Designing a minibinder against a DUF4252 domain-containing protein

The target is a DUF4252 domain-containing protein from Sphingobacteriaceae. Its site is mostly β-strand, running from Lys115 to Asp122, with Lys125, Ile127, Ile129, Thr138 and Asn140 nearby.

Target sequence: MKRYLIILLLLTGACAYGQGVTFNDLTNLSHLDNGEANTYLTQARSFRLDNSQAVNRQLIEQYKKAGENAKYEIVEVGNGIPLGDGAMLRTVYYKSNNKQFISNLISQAAKSGLKLSFKGLDDTKNIFIFDDDLYNITINLDLYGKFGMVIVKQKELQEY

Starting binder: DKIIKSEKGREFRVRLKDEYKDDEGDEVLVYHVTLVSDPSKSMDFKVYINPETKDIIGEALPSGFSMEEMLEVFNLIKKLYEENQ

Co-folded model of the target and the binder:
Amino acid sequence: MKRYLIILLLLTGACAYGQGVTFNDLTNLSHLDNGEANTYLTQARSFRLDNSQAVNRQLIEQYKKAGENAKYEIVEVGNGIPLGDGAMLRTVYYKSNNKQFISNLISQAAKSGLKLSFKGLDDTKNIFIFDDDLYNITINLDLYGKFGMVIVKQKELQEY
Amino acid sequence: DKIIKSEKGREFRVRLKDEYKDDEGDEVLVYHVTLVSDPSKSMDFKVYINPETKDIIGEALPSGFSMEEMLEVFNLIKKLYEENQ
């Protein structure tokens, strides 16, 4: 009986999983270089490279996934701050005009054990910031639901 | 009132308006914040401090402030609070 329920949940979850990128996808991407991110996004998540440009000597690449009813998702990789030892603190940007996808990411960040550190409202959007030792996550959601953005910043691990 | 200055040079006038403990046991500080260069821009800004972990959560109540201005205020108020501990 519980096996049938688990199978049904997995199948139902797969159908509902057409809901877009997950929070874990975004944090995983923050640990990947551009080549690794390309493989992750194009092979596992059905994104296509849409734009590539150099900004401040960093190769910034945007990936796009189109959905139904003019919905879309955009992931941007390549942003970051070089550390003195050759490593990089990466920043991943995610944008979507699907309000539900952004709301899901807010919920997933909260369930992942990150602490809500800030909430606010400016003229056009709700702002949520989640923070822990590894990540600083900013989520903007347009007041009228036209689009939202998630910014995942990798933090340098504390030494003391 | 105290005037605090962000790294970008913006000055904010800050007044502690209220202080209480909420039902979850967090210390709540309510600041009234005004942009010195444009006093018509003001907001109430709440800070929630967990008494055990000392975690600080900021909440900017509805105002005319931009996200950048709200975050500058948050960082400055966090610093002010931590310096007074």

The binder has 85 residues, so any residue numbered above that is the target's. All structures and changes in binding are computed, and none is confirmed by measurement. Each design modifies the incumbent, the best so far, and is compared with it.

Q: The binder's Glu59, on strand 5, forms a salt bridge with Lys119, while Leu71, on helix 1, rests against Phe118 and Ile129. Would aspartate in place of Glu59 and phenylalanine in place of Leu71 make the binder better?

A: Probably not; it looks far worse, and the starting design stays. No reliable complex emerges. The ring may crowd Phe118, but the shorter acid could also contribute.

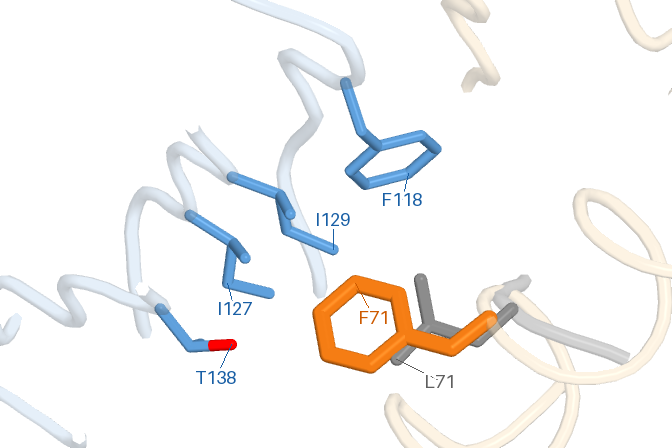
Phenylalanine in place of Leu71 near Phe118, Ile127 and Ile129, with the old side chain gray, the new one orange and target residues blue. Dashes in these pictures mark polar contacts in a single prediction; only those that persist from model to model count as bonds in the text.

Q: Ala60, on strand 5, touches Phe118 and pairs its backbone with that of Lys119. What would you expect leucine in place of Ala60 to do to binding?

A: Probably weaken it greatly, so the substitution is dropped. The binder has no dependable placement. Backbone pairing holds this position close to the target, likely leaving too little room for leucine.

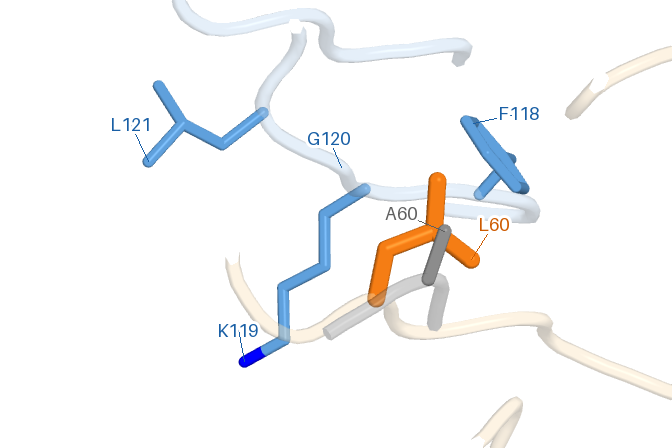
Leucine in place of Ala60, overlaid on the earlier design's pose, near Phe118, Lys119 and Leu121.

Q: Met67, on helix 1, lies against Ile127. Would glutamine in place of Met67 be considered an affinity-maturing change?

A: Yes, predicted affinity rises greatly, and this design becomes the incumbent. Gln67 keeps the Ile127 contact and adds a hydrogen bond to Asn140. Glutamine has roughly methionine's reach but ends in an amide, which likely suits a spot where nonpolar and polar target residues meet.

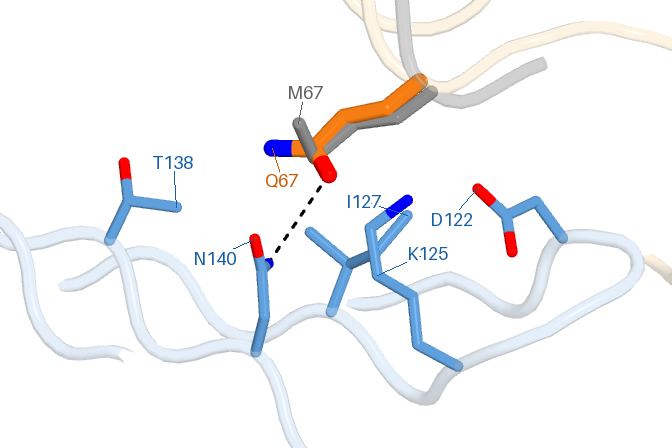
Glutamine in place of Met67, with Ile127, Thr138 and Asn140.

Q: Leu71 sits against Phe118 and Ile129. How does alanine in place of Leu71 affect recognition of the target?

A: Predicted recognition suffers badly, and Leu71 stays. The complex cannot be modelled with confidence. A lone methyl group probably covers too little of these two hydrophobic side chains.

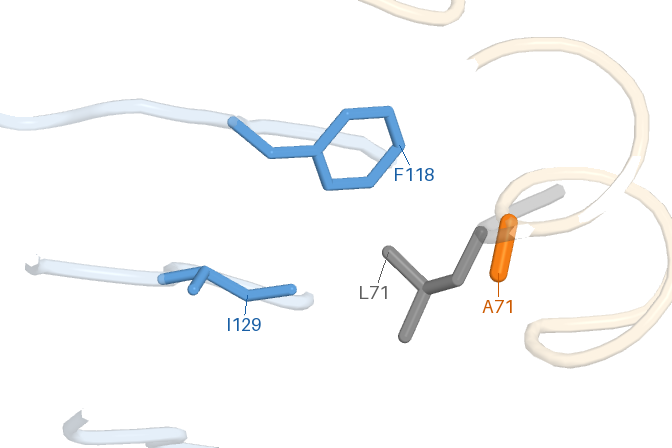
Alanine in place of Leu71, with Phe118 and Ile129.

Q: Ala60 and Leu71 both contact Phe118, and the loop residue Phe65 grazes Asp122. Do arginine in place of Ala60, alanine in place of Phe65 and glutamine in place of Leu71 cost us any binding?

A: Yes, the predicted loss is large, and all three are discarded. No trustworthy arrangement is found. Arginine may be too bulky and glutamine too polar beside Phe118, though the effects cannot be separated.

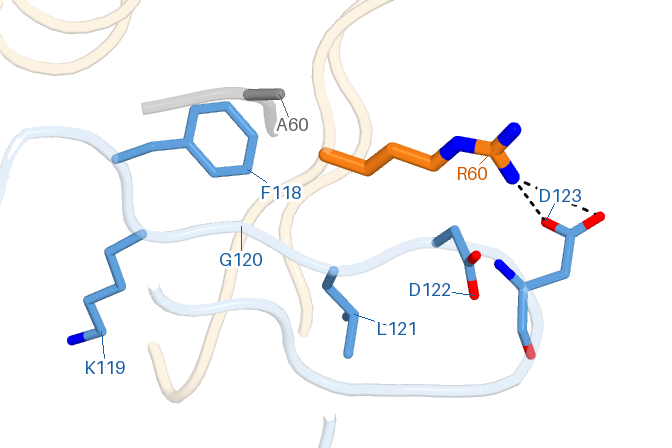
Arginine in place of Ala60, with target residues Phe118 to Asp123.

Q: Phe45 on strand 4, Ala60, and Phe74 on helix 1 all meet Phe118, and Phe74 also meets Ser117. Would proline in place of Phe45, serine in place of Ala60 and tryptophan in place of Phe74 improve the binder?

A: Probably not; it looks much worse, and the incumbent holds. Its position on the target is uncertain. Proline lacks the backbone NH used in sheet pairing, serine adds polarity and tryptophan adds bulk; any could be responsible.

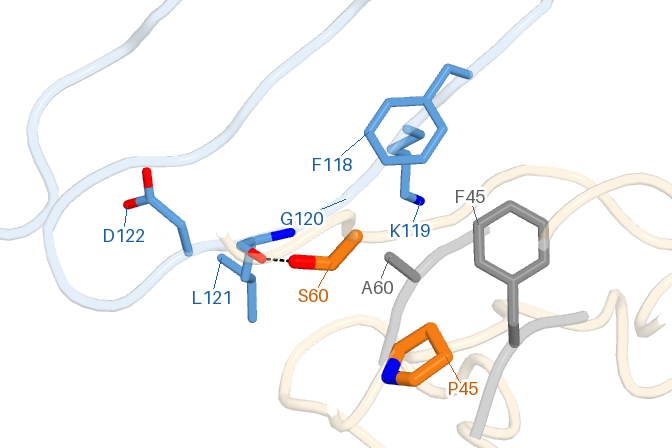
Serine in place of Ala60 and proline in place of Phe45, with target residues Phe118 to Asp122.

Q: In the incumbent, Ile57 on strand 5 brushes Leu116, Ser117 and Phe118, Glu59 touches Lys119 without a salt bridge, and Gln67 contacts Ile127 and bonds to Asn140. What should methionine in place of Ile57, aspartate in place of Glu59 and methionine in place of Gln67 do to binding?

A: Probably weaken it sharply; none is kept. Met57 settles against Leu116 and Ser117, Asp59 forms a salt bridge with Lys119, and Met67 touches Leu121, Asp122, Lys125 and Ile127. However, the Asn140 hydrogen bond disappears, Met70 leaves Phe118 and Leu71 leaves Ile129. Undoing the earlier glutamine gain plausibly contributes, and new contacts do not guarantee a better design.

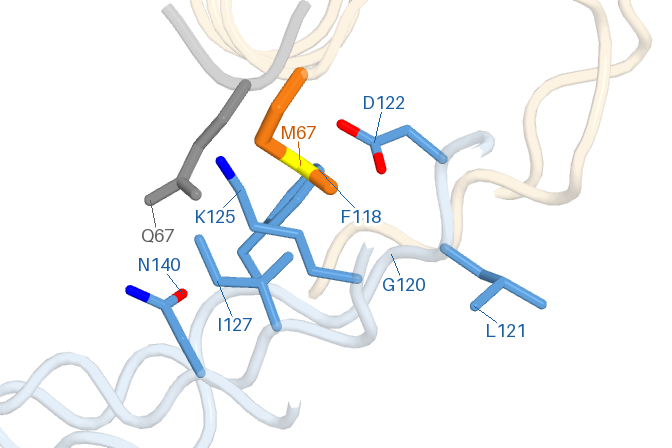
Methionine in place of Gln67, with Leu121, Asp122, Lys125, Ile127 and Asn140.

Q: Glu59 lies along Lys119, Leu71 meets Phe118 and Ile129, and Phe74 meets Ser117 and Phe118. Would leucine in place of Glu59, valine in place of Leu71 and tyrosine in place of Phe74 mature affinity?

A: No, predicted affinity erodes severely, and the incumbent remains. With no credible complex to inspect, the lost charge, shorter side chain and added hydroxyl are all possible causes.

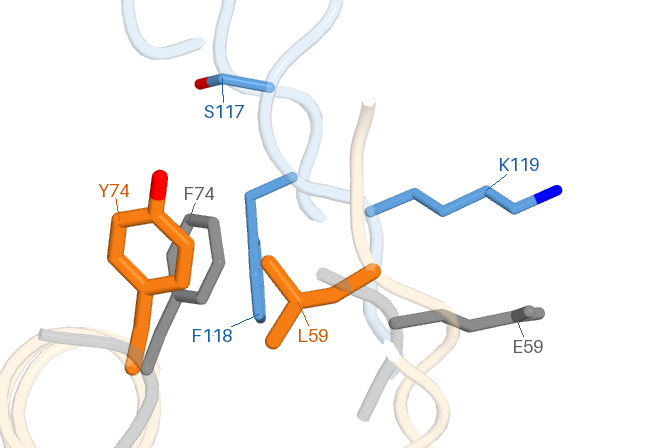
Leucine in place of Glu59 and tyrosine in place of Phe74, overlaid on the earlier design's pose, with Ser117, Phe118 and Lys119.

Q: Ala60 touches Phe118, the loop residue Ser63 skims Leu121 and Asp123, and Met70 on helix 1 contacts Phe118 and Asp122. How do lysine in place of Ala60, tyrosine in place of Ser63 and glutamine in place of Met70 affect recognition?

A: Recognition is expected to suffer greatly, so the design is set aside. The binder again lacks a reliable placement. This fits the suspected crowding at position 60, though no substitution is isolated.

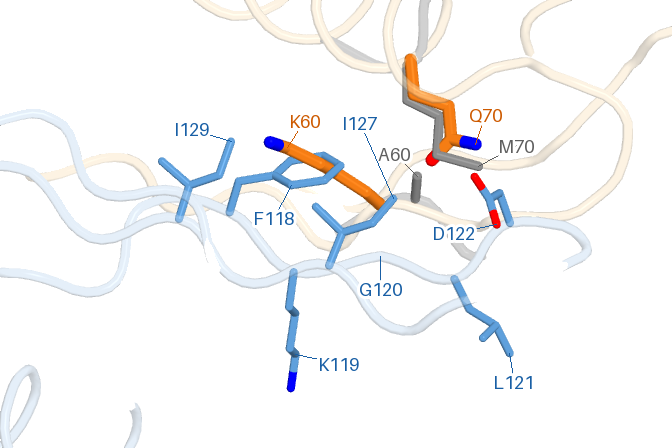
Lysine in place of Ala60 and glutamine in place of Met70, overlaid on the earlier design's pose, near Phe118, Leu121 and Asp122.

Q: Glu59 rests against Lys119. Does lysine in place of Glu59 cost us anything?

A: Yes, much of the predicted binding is lost, and glutamate stays. Lys59 makes only glancing contact with Lys119, probably because like charges repel.

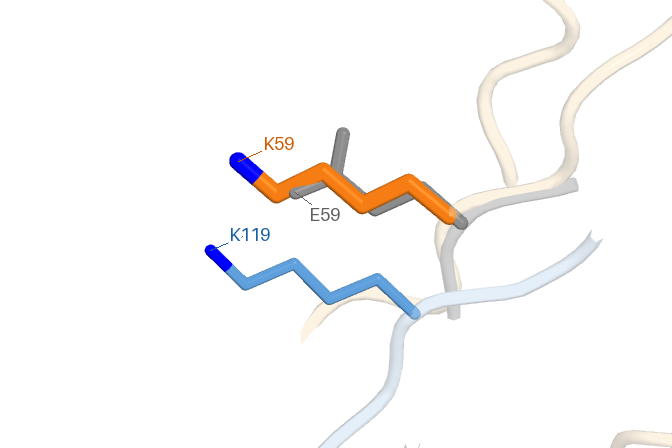
Lysine in place of Glu59, with Lys119.

Q: Phe74 lies against Ser117 and Phe118. Would tyrosine in place of Phe74, on its own, make the binder better?

A: Probably not; it looks far worse and is dropped. No convincing complex results. Since only a hydroxyl is added, the ring's tip likely has little room for an extra polar group.

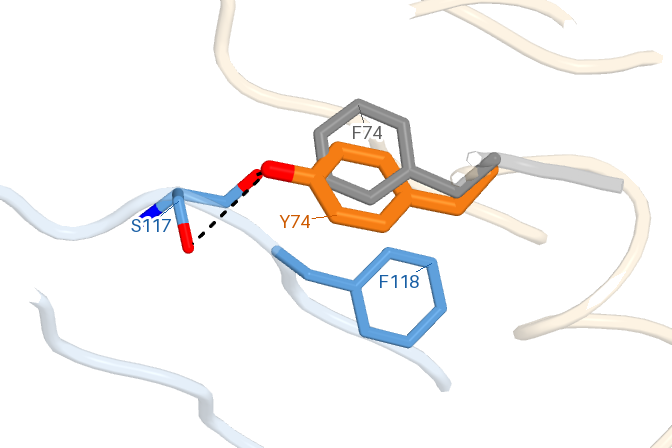
Tyrosine in place of Phe74, with Ser117 and Phe118.

Q: On strand 5, Ile56 grazes Ser117, and Gly58 makes backbone hydrogen bonds with Ser117 and Lys119. What would you expect from lysine in place of Ile56 and phenylalanine in place of Gly58?

A: Probably much weaker binding, so neither is kept. Lys56 only brushes Leu116 and Ser117, and the backbone bonds survive. Yet Met70 loses Phe118, Leu71 loses Ile129 and Phe74 loses Ser117, suggesting that the new ring may push the helix away.

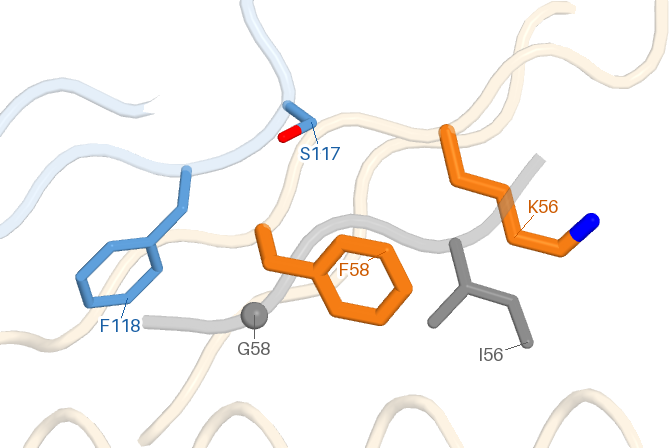
Phenylalanine in place of Gly58 and lysine in place of Ile56, with Ser117 and Phe118.

Q: Ile57 lightly touches Leu116, Ser117 and Phe118, while Met70 contacts Phe118 and Asp122. Would phenylalanine in place of Ile57 and glutamine in place of Met70 count as affinity maturation?

A: Yes, predicted affinity improves, and both pass into the new incumbent. Phe57 lies along the target strand from Leu116 to Lys119, and Gln70 hydrogen-bonds to the backbone of Leu121. Broader coverage and a polar anchor could each help. Gln70 also appeared in an earlier losing design, so it is evidently tolerable in the right company.

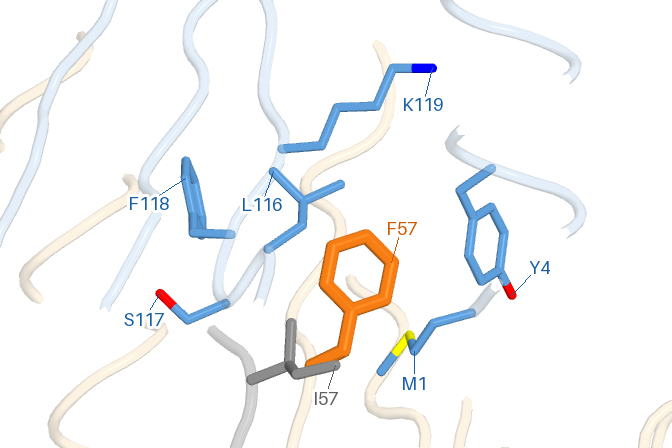
Phenylalanine in place of Ile57, with the target's Met1, Tyr4 and Leu116 to Lys119.

Q: Gly58 pairs its backbone with Ser117 and Lys119. What does alanine in place of Gly58 do to recognition?

A: Predicted recognition falls steeply, and glycine stays. The backbone bonds persist, but the binder's loop residue Pro62 loses Leu121, and Leu71 loses Ile129. As with phenylalanine here, contacts fail elsewhere, suggesting that even a methyl group shifts the fit.

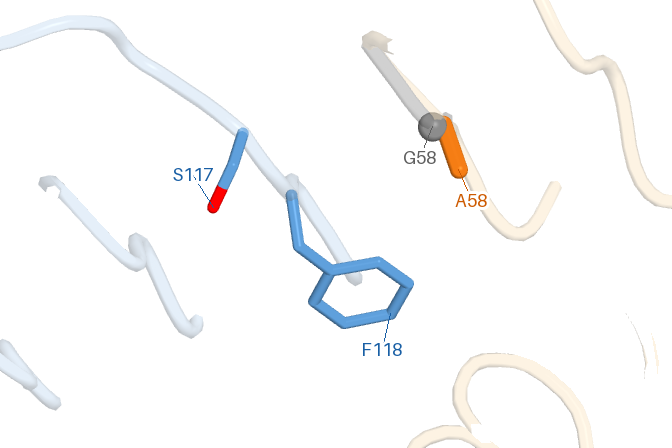
Alanine in place of Gly58, with Ser117 and Phe118.

Q: Phe45 touches Phe118, Phe57 spans Leu116 to Lys119, and Leu71 meets Phe118 and Ile129. Do leucine in place of Phe45, tyrosine in place of Phe57 and valine in place of Leu71 cost us any binding?

A: No, the design is predicted to gain binding and becomes the incumbent. Leu45 only grazes Phe118, Tyr57 and Val71 keep their predecessors' contacts, and Gln70 now reaches Phe118. Smaller neighbours may let the helix settle around that ring, but the credit cannot be divided. Valine's earlier loss came with different accompanying substitutions.

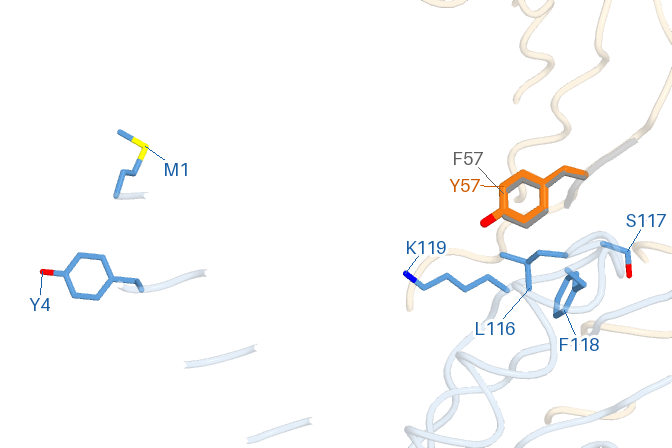
Tyrosine in place of Phe57, with the target's Met1, Tyr4 and Leu116 to Lys119.

Q: Tyr57 covers Leu116 to Lys119, Val71 meets Phe118 and Ile129, and Phe74 touches Phe118. Would isoleucine in place of Tyr57, leucine in place of Val71 and tyrosine in place of Phe74 make the binder better?

A: Probably not; it looks much worse, and the incumbent stands. Ile57 merely brushes Leu116 and Ser117, while Leu71 keeps both contacts. Tyr74 stays on Phe118 and hydrogen-bonds to the backbone of Ser117. That bond apparently cannot offset the lost coverage at 57 or the burden of a hydroxyl that already fared poorly alone.

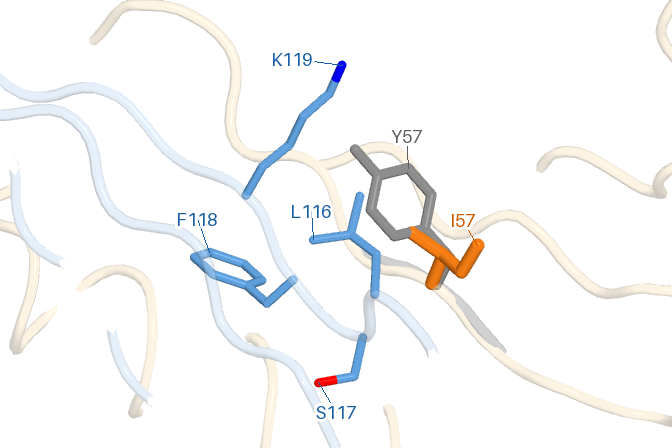
Isoleucine in place of Tyr57, with target residues Leu116 to Lys119.

The best design overall carries Leu45, Tyr57, Gln67, Gln70 and Val71. It has a confidently modelled interface and is predicted to bind far better than the starting design.

Final binder: DKIIKSEKGREFRVRLKDEYKDDEGDEVLVYHVTLVSDPSKSMDLKVYINPETKDIYGEALPSGFSQEEQVEVFNLIKKLYEENQ

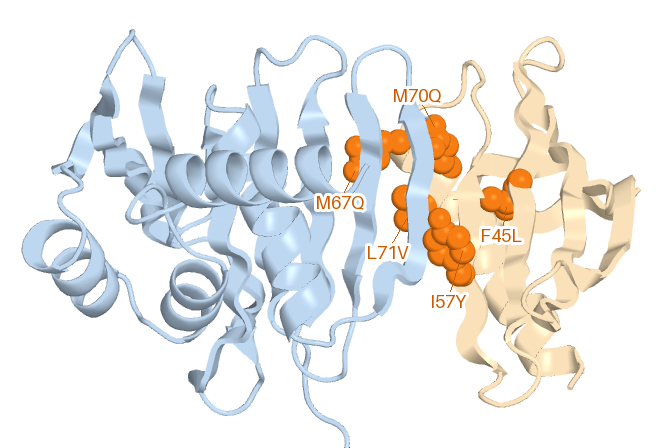
The whole final complex, with the target pale blue, the binder pale orange and side chains that differ from the start as orange spheres.

The predictions favor a binder that pairs a strand with the target's Ser117 and Lys119 and surrounds Phe118 with closely fitted side chains. On that strand, they favor glycine at 58, alanine at 60 and an aromatic ring at 57, although the ring was never introduced alone. Asp55 supplies a salt bridge to Lys115, and Pro62 in the adjoining loop rests on Leu121.

On the helix, they favor a medium aliphatic residue at 71, valine or leucine, against Phe118 and Ile129, and phenylalanine at 74. Glutamine at 67, bonding to Asn140, is the best-supported gain; glutamine at 70, bonding to the Leu121 backbone, has support only in combination. They argue against added bulk at 58 or 60, a positive charge at 59 beside Lys119, trimming 71 to alanine, and tyrosine at 74.